# Side-chain substitutions in a minibinder for an MBL fold metallo-hydrolase

The target is an MBL fold metallo-hydrolase from Candidatus Diapherotrites.

Target sequence: MKIQFVWHSFFKVSFSNVSFLLDPFLEVPAGECSVRLNMRCPAEMGKINKVDFICVSNEHFDHFDRKFVELIAARDNAMVVAHESVLNELKIPSSLKHAVKVGENFILRGVNISVKGAHYPNSFYPLGFCFSKDGESLFFAGNTALMDSFSEIKSDVAILPIGGSSTMDVIDAVRATKTMKPKFVIPMHYNSFEQIAVDPNDFKSRIEKSILKTVPVILKPGQVFRTP

Starting minibinder: MSERFRSPDDVADRLARMDEDEARRFLRRIMRSPGGARLLQELRRLFKQLYQSGRSNRRAFLAFARFNRYYQYYFFFDRDDDRRRR

The predicted pose of the binder on its target:
């Protein structure tokens, strides 16, 4: 399994010859807002190779770049998997829209997808996703606080928010890691805005000082992690 | 707050008839009214609850989801320049 951290909560994941995007976000929408970002999406985003599908965890602009999702869906004939609150905003053929709710399980392009709930009250229908193929598995938590239901999630890799601000902070994300006991944990949703400023080495250190066998993987924007 | 709405269902019905730009302008006007931000949060919570129970106006829920795309943006990334210009 290959995992590219683009930035913020935006990932590209590959299982063998199948690849997909998670929470695409390139830039703040133009208009009346003056959001200050501490970092930007890497300029190489126009060089994302063909993807087979896109999953979007919630309707917020920092998880759902509508214009980019429309561009990639049309360019690659890629299915968009999300709740109807996201899909209703897309100007793409209905044949490329795969509406989901919590608890659904299905196979897309040979990848097993399980739709998980998330505790993020600022979103109307927040999701997490479990992906599996060829004995490898990934949990993408999306935006969420700590949840008791994490005890039911088993994955080789877990991607968790650590930025706080209605999502898990470092302490909560360490607790989530202790509950799920993945082989690898990747922090996300930090340092892209001032409100979610975090030292990722604090998270890394707390995992390393624990009795867990979990390996913390801190990725820089654009960096790729390959499972052994 | 002096602005009156007859019920959450009335707001939902109005939103369901609006396009995205109309809905955005309408909700922004409410949010900038005295007590309007609190009203919108209460309506959002009620529509989310009703949607989860299967009892909501689906179009109104999706109109609020459309607003929510920028919701945290307007509350948590507040534009000081706009307040000073007024």
């Amino acid at each position: 399994m290959k995992i590219q951290f683009v930035w913020h909560s935006f990932f590209k994941v590959s299982f063998s010859n199948v690849s997909f995007l998670l929470d695409p976000f390139l830039e703040v929408p133009a208009g009346e807002c003056s959001v200050r970002l501490n970092m930007r999406c890497p300029a190489e985003m126009g060089k994302i190779n063909k993807v087979d599908f896109i999953c979007v965890s919630n309707e917020h602009f920092d998880h759902f770049d509508r214009k980019f999702v429309e561009l990639i869906a049309a360019r690659d004939n890629a299915m968009v998997v999300a709740h109807e609150s996201v899909l209703n905003e897309l100007k793409i053929p209905s044949s490329l829209k795969h509406a989901v709710k919590v608890g659904e399980n299905f196979i897309l392009r040979g990848v097993n997808i399980s739709v998980k709930g998330a505790h993020y009250p600022n979103s109307f229908y927040p999701l997490g996703f479990c992906f599996s193929k060829d004995g490898e598995s990934l949990f993408f938590a999306g935006n969420t606080a700590l949840m008791d239901s994490f005890s039911e999630i088993k994955s080789d890799v877990a991607i968790l928010p650590i930025g706080g601000s209605s999502t898990m902070d470092v302490i909560d994300a360490v607790r989530a890691t202790k509950t799920m006991k993945p082989k690898f944990v990747i922090p996300m949703h930090y340092n892209s805005f001032e409100q979610i400023a975090v030292d990722p080495n604090d998270f890394k250190s707390r995992i390393e000082k624990s009795i867990l066998k979990t390996v913390p993987v801190i990725l820089k924007p654009g960096q790729v992690f390959r499972t052994p | 707050m002096s602005e009156r709405f007859r019920s959450p269902d009335d707001v939902a019905d109005r939103l369901a008839r609006m396009d995205e730009d109309e809905a955005r302008r309408f909700l922004r006007r409410i949010m900038r009214s005295p007590g309007g931000a609190r009203l919108l949060q209460e309506l959002r919570r009620l529509f989310k609850q009703l949607y989860q129970s299967g009892r909501s106006n689906r179009r109104a829920f999706l109109a609020f989801a459309r607003f929510n795309r920028y919701y945290q943006y307007y509350f948590f990334f507040d534009r000081d320049d706009d307040r000073r210009r007024r």

All structures and effects on binding here are computed rather than measured, and each outcome reflects how a structure prediction model judges the interface.

## Trial 1: N68H

Problem: What does N68H do in the binder's fourth helix?

Solution: It scores below the parent sequence. N68 hydrogen bonds to the target's E59 and the backbone of N122, and rests against F124. With histidine, the model cannot place the binder reliably. A ring probably struggles to reproduce the small amide's bonding geometry.

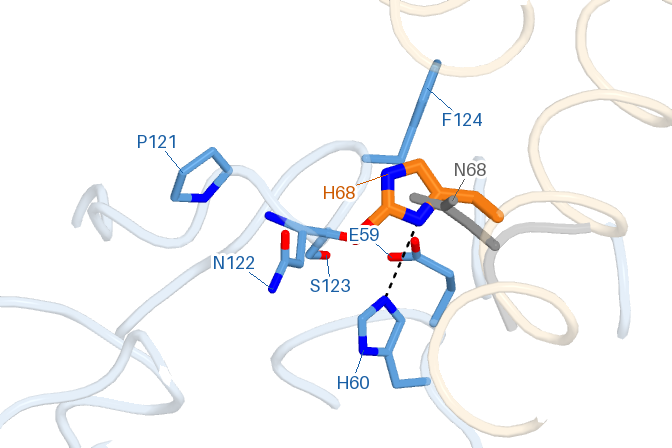
N68H near target E59, N122 and F124, with the old side chain gray, the new one orange and target residues blue. The close-ups each come from a single predicted structure, whose polar contacts are dashed; only those that persist from model to model count as bonds in the text.

## Trial 2: F77Y

Problem: How does F77Y, in the same helix, compare?

Solution: It ranks level with the parent sequence and is not kept. F77 lies against the target's V35, F193 and Q195. Tyrosine keeps V35 and hydrogen bonds to Q195, but leaves F193. Elsewhere, binder R28 loses its salt bridge and Y51 loses some contacts, so gains and losses may cancel.

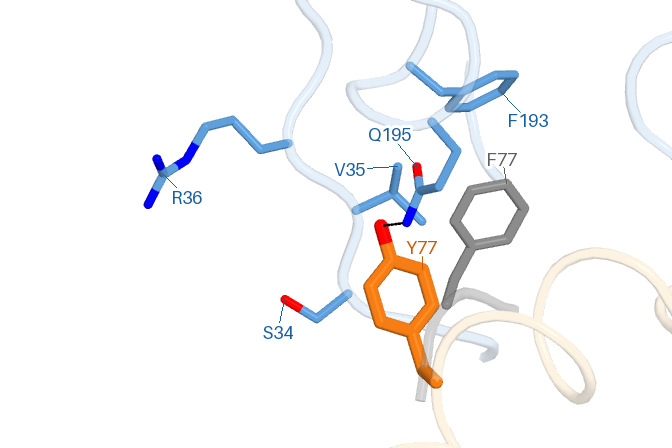
F77Y with target V35, F193 and Q195.

## Trial 3: R69M

Problem: What follows from R69M, also in the fourth helix?

Solution: The variant comes out behind in the prediction. R69 touches the target's E59 and F64 and hydrogen bonds to the backbones of target F61 and F64. Methionine is long and flexible, but its side chain cannot donate hydrogen bonds, which may be why no dependable binding mode emerges.

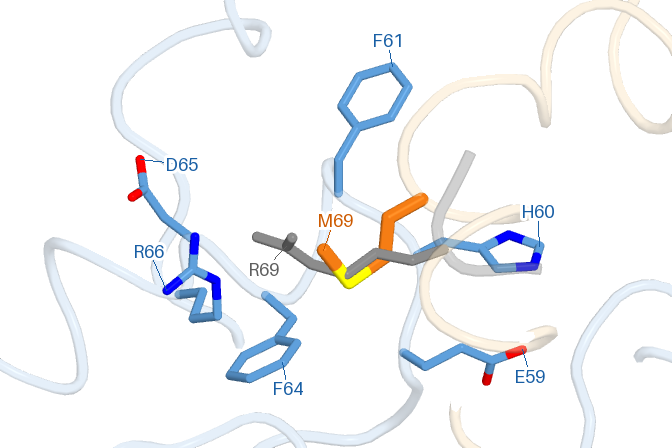
R69M with target E59, F61 and F64.

## Trial 4: Y73H

Problem: How does Y73H fare one helical turn further along?

Solution: It ranks lower. Y73 nestles against the target's C33, V35 and F61 and hydrogen bonds to the S34 backbone. The histidine variant's placement is uncertain, perhaps because a smaller, more polar ring covers this greasy patch poorly.

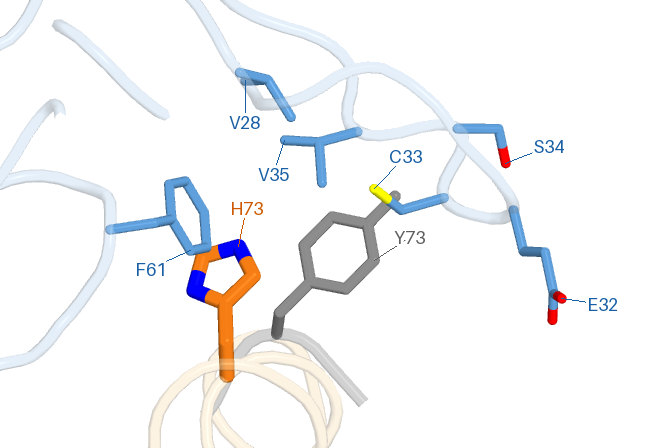
Y73H laid onto the earlier design's pose, with target C33, S34, V35 and F61.

## Trial 5: R69E

Problem: What happens when R69E reverses the charge at binder position 69?

Solution: The design scores below the parent sequence, with no trustworthy docking. R69 sits near the target's positive R66, so a negative charge might seem attractive. However, glutamate would also face the target's E59 and cannot donate a hydrogen bond to its backbone.

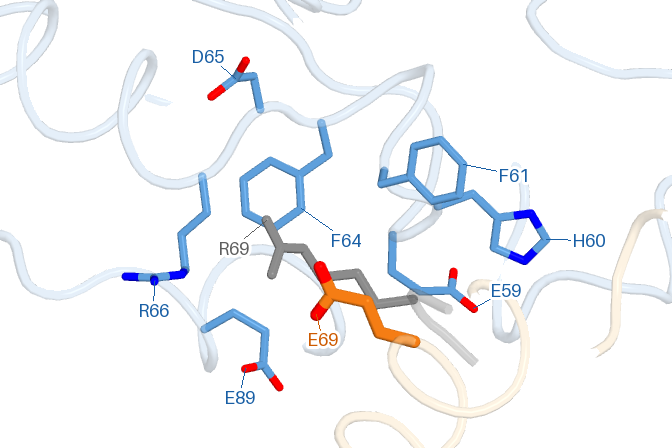
R69E with target E59, F64 and R66.

## Trial 6: R69L

Problem: And R69L, which puts a branched hydrocarbon there?

Solution: Leucine ranks lower, again without a reliable arrangement on the target. Hydrophobic contact with the target's F64 seems a poor replacement for arginine's reach, charge and hydrogen bonding.

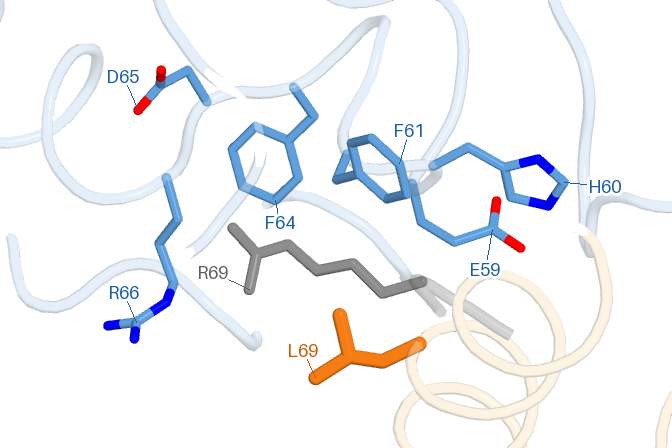
R69L with target E59, F61 and F64.

## Trial 7: F61V

Problem: What is the effect of F61V, early in the binder's fourth helix?

Solution: The prediction is about unchanged, and the parent sequence stays. Binder F61 touches the target's H83 and F124, while valine reaches only F124. Binder Y51 gains contact with F124 as binder R44 and F64 lose it, suggesting that the packing can rearrange around a smaller residue.

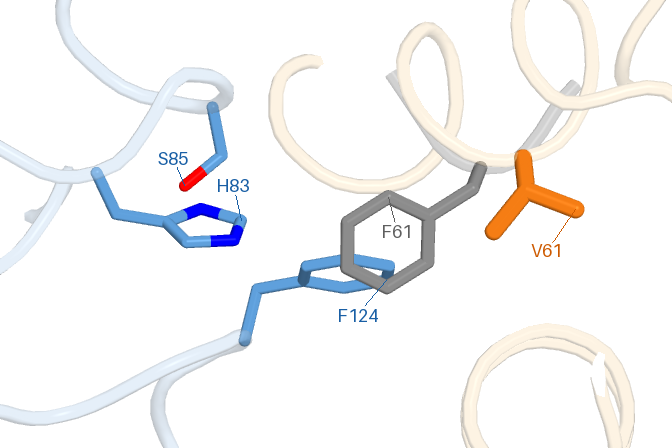
F61V with target H83, S85 and F124.

## Trial 8: R58E

Problem: Where does R58E, in the same helix, rank?

Solution: It comes out behind in the prediction. R58 forms a salt bridge with the target's E84. Glutamate would turn that attraction into repulsion, a likely reason the model finds no convincing complex.

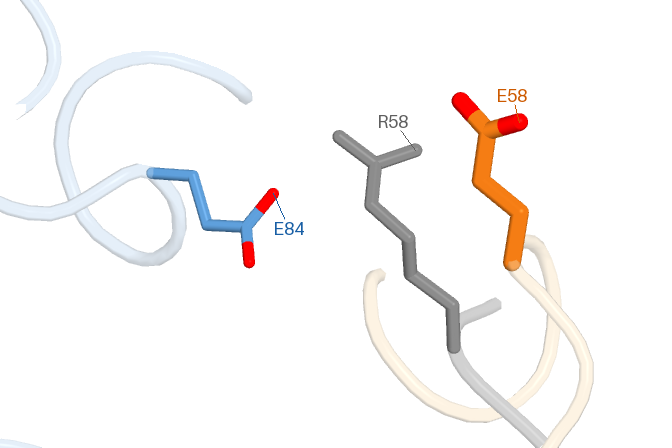
R58E with target E84.

## Trial 9: K48H

Problem: What does K48H do in the binder's third helix?

Solution: This variant scores below the parent sequence. K48 lays its chain along the target's F124 and hydrogen bonds to the S123 backbone. Histidine, shorter and stiffer, probably cannot do both, and the binder's position becomes uncertain.

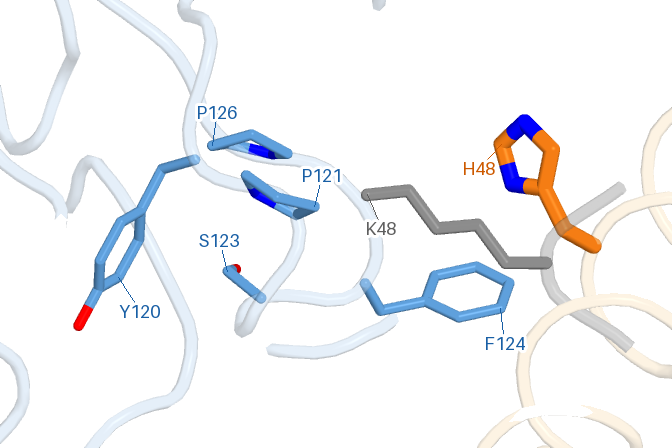
K48H with target S123 and F124.

## Trial 10: A65V

Problem: How does A65V, midway along the fourth helix, compare?

Solution: It scores above the parent sequence and is carried forward. Alanine touches the target's S85 and F124, and valine extends to E59 as well, plausibly filling spare room. The binder also settles differently: its F61 leaves target H83, and its L62 leaves E84 and S85. The gain may therefore involve more than local packing.

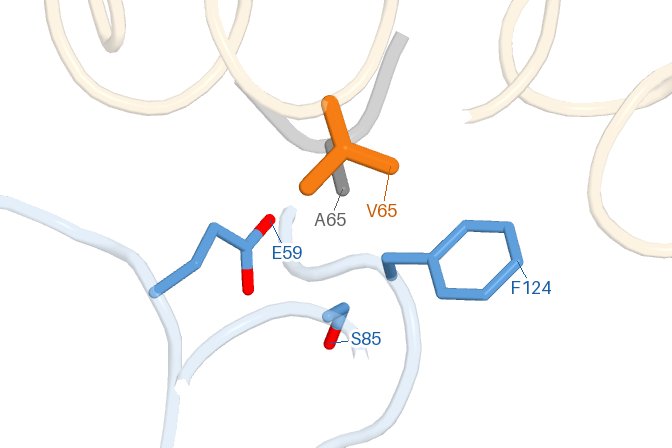
A65V with target E59, S85 and F124.

## Trial 11: Y73P

Problem: With A65V in place, what comes of Y73P?

Solution: The design ranks lower. Y73 has no consistent target contact in this parent sequence, so lost contacts do not explain the result. Proline meets the target's N122 in a repositioned complex. It lacks a backbone NH and may distort the helix.

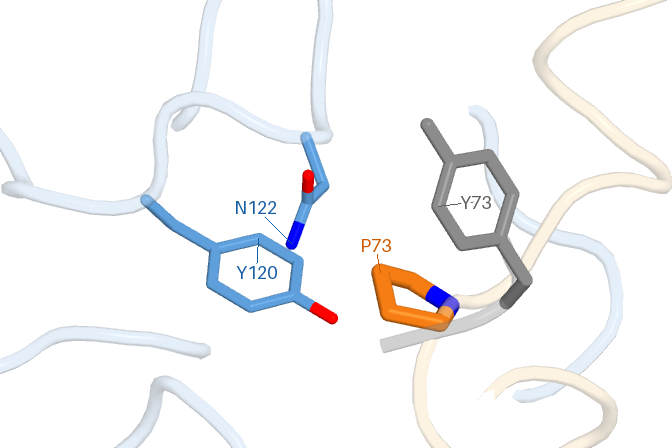
Y73P near target Y120 and N122, with the old binder laid onto the new pose.

## Trial 12: F76L

Problem: How does F76L fare late in the fourth helix?

Solution: Leucine comes out behind in the prediction. F76 has no persistent partner in this parent sequence, and L76 only grazes the target's N122 as the binder moves. Binder R69 gains a hydrogen bond to the target's E59 backbone, so the contacts offer no clear explanation.

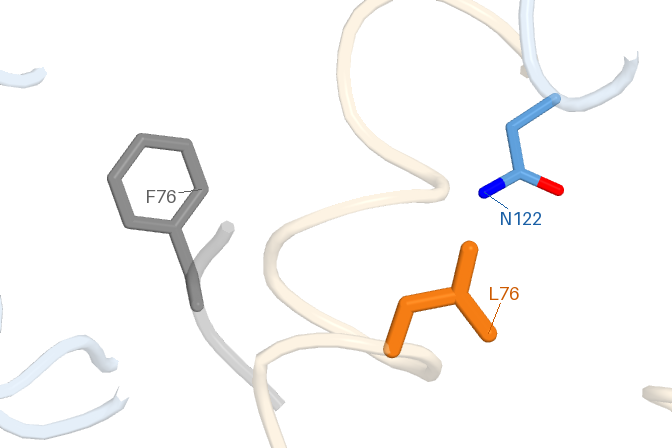
F76L near target N122, with the old binder laid onto the new pose.

## Trial 13: R28L

Problem: What follows from R28L in the binder's second helix?

Solution: It scores below the parent sequence. R28 forms a salt bridge with the target's E32, which leucine merely brushes. The binder moves, and its Y70 also loses E32. A new salt bridge between binder E20 and target R66 apparently fails to compensate.

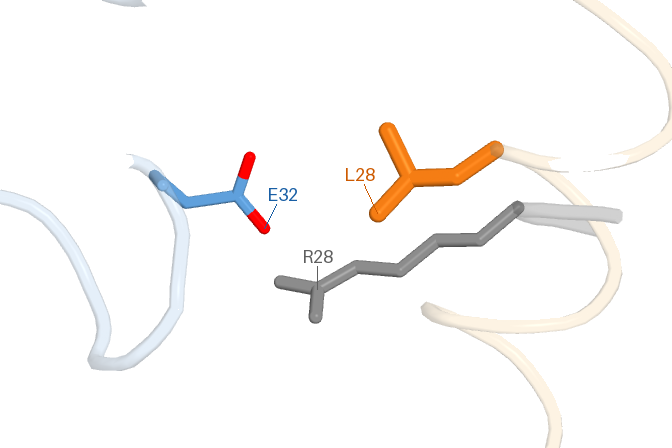
R28L near target E32, with the old binder laid onto the new pose.

## Trial 14: R69Q

Problem: What about R69Q, which is polar but uncharged?

Solution: Glutamine ranks lower. It stays against the target's E59 and makes a backbone-to-backbone hydrogen bond with target F61, but gives up arginine's packing with target F61 and F64 and its bond to the F64 backbone. All the replacements tried suggest that arginine's long, positive, hydrogen-donating side chain suits this site.

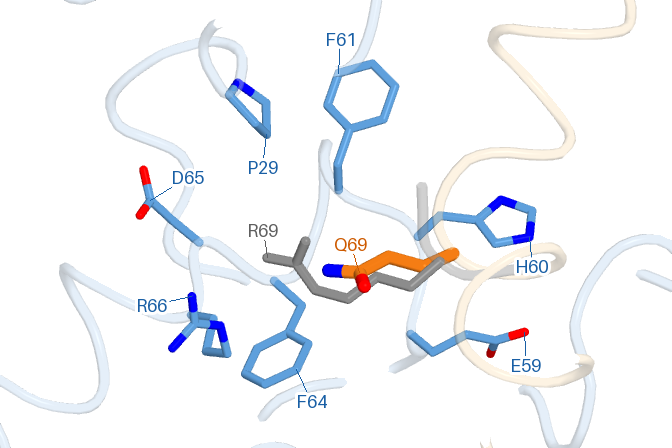
R69Q with target E59, F61 and F64.

## Trial 15: R44L

Problem: How does R44L compare in the third helix?

Solution: It comes out far ahead in the prediction and joins A65V in the parent sequence. R44 hydrogen bonds to the target's P121 backbone and touches N122. Leucine forfeits that bond, keeps N122 and adds F124, while binder Q72 gains a hydrogen bond to target Y120. A compact hydrophobic group may suit this spot because it avoids the cost of stripping water from a charge.

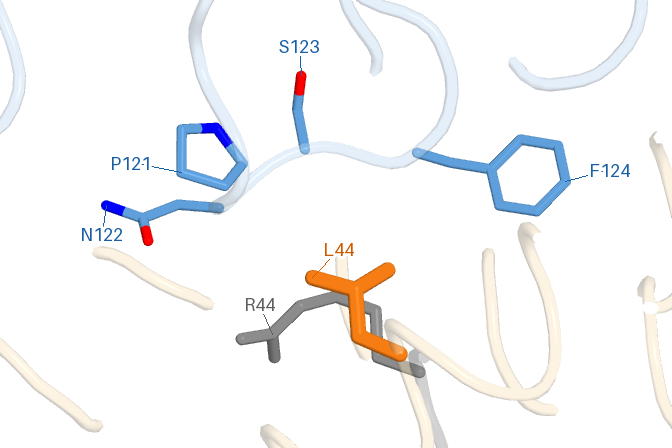
R44L with target P121, N122 and F124.

## Trial 16: Q52E

Problem: What does Q52E do further along that helix?

Solution: The two designs score about alike, so Q52 stays. Glutamine has no lasting target contact, and glutamate only skims the target's Y125, consistent with a peripheral position. Binder Y70 gains contact with target F61, while binder R58 loses its salt bridge to E84.

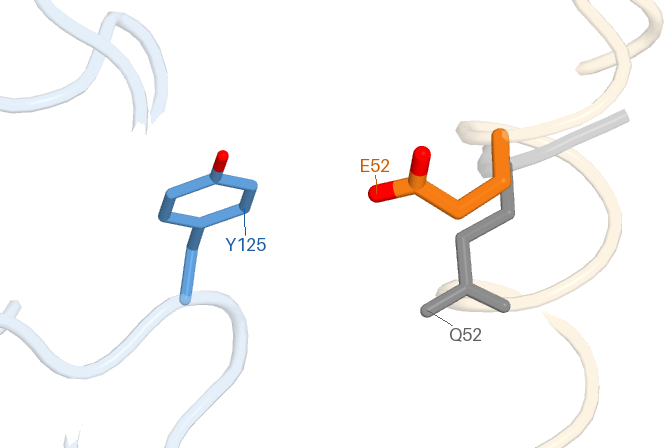
Q52E with target Y125.

## Trial 17: F61W

Problem: Where does F61W rank on the R44L/A65V parent sequence?

Solution: It ranks higher and is kept. Tryptophan retains phenylalanine's contacts with the target's S85 and F124 and adds E84. Elsewhere, binder F47 meets target F124, N68 hydrogen bonds to H60 and F76 reaches I196, though K48 loses a bond to the P121 backbone. Since valine was tolerated earlier, a large ring seems to offer extra coverage without being essential.

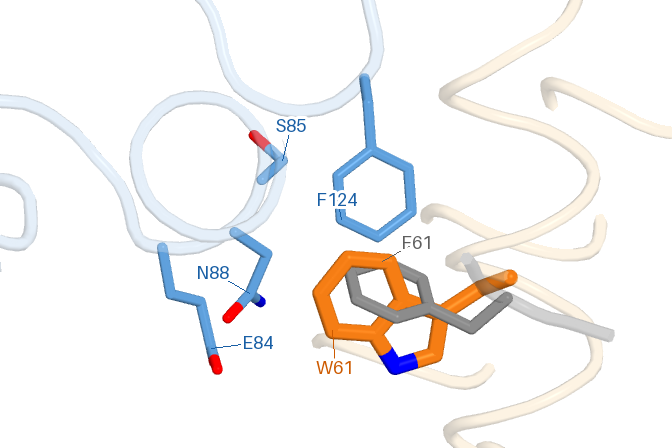
F61W with target E84, S85 and F124.

## The resulting design

The best design carries R44L/F61W/A65V. It scores far above the starting minibinder, and its interface is predicted with confidence.

Final sequence: MSERFRSPDDVADRLARMDEDEARRFLRRIMRSPGGARLLQELLRLFKQLYQSGRSNRRAWLAFVRFNRYYQYYFFFDRDDDRRRR

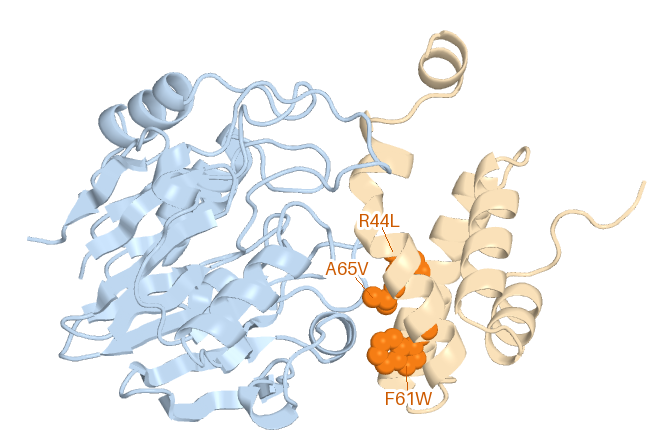
The whole final complex, with the target pale blue, the binder pale orange and side chains that differ from the start as orange spheres.

## What this target wants from a binder

The predictions favor hydrophobic coverage around the target's N122 and F124. In the final model, binder F47, K48, Y51, W61 and V65 surround F124, while L44 lies against N122. Leucine at binder position 44 brings the largest predicted gain, with valine at 65 and tryptophan at 61 also helping.

Around that patch, the predictions favor keeping specific polar side chains: binder R28 and R58 opposite target E32 and E84, K48 for the S123 backbone, N68 for E59, H60 and N122, and R69 for the target's F61–F64 loop. The binder's aromatic Y73, F76 and F77 cover a further region including target V35, F193, Q195 and I196, and tyrosine is tolerated at 77.

The substitutions to avoid, by these predictions, are histidine at binder positions 48, 68 or 73, proline at 73, leucine at 28 or 76, glutamate at 58, and methionine, glutamate, leucine or glutamine at 69.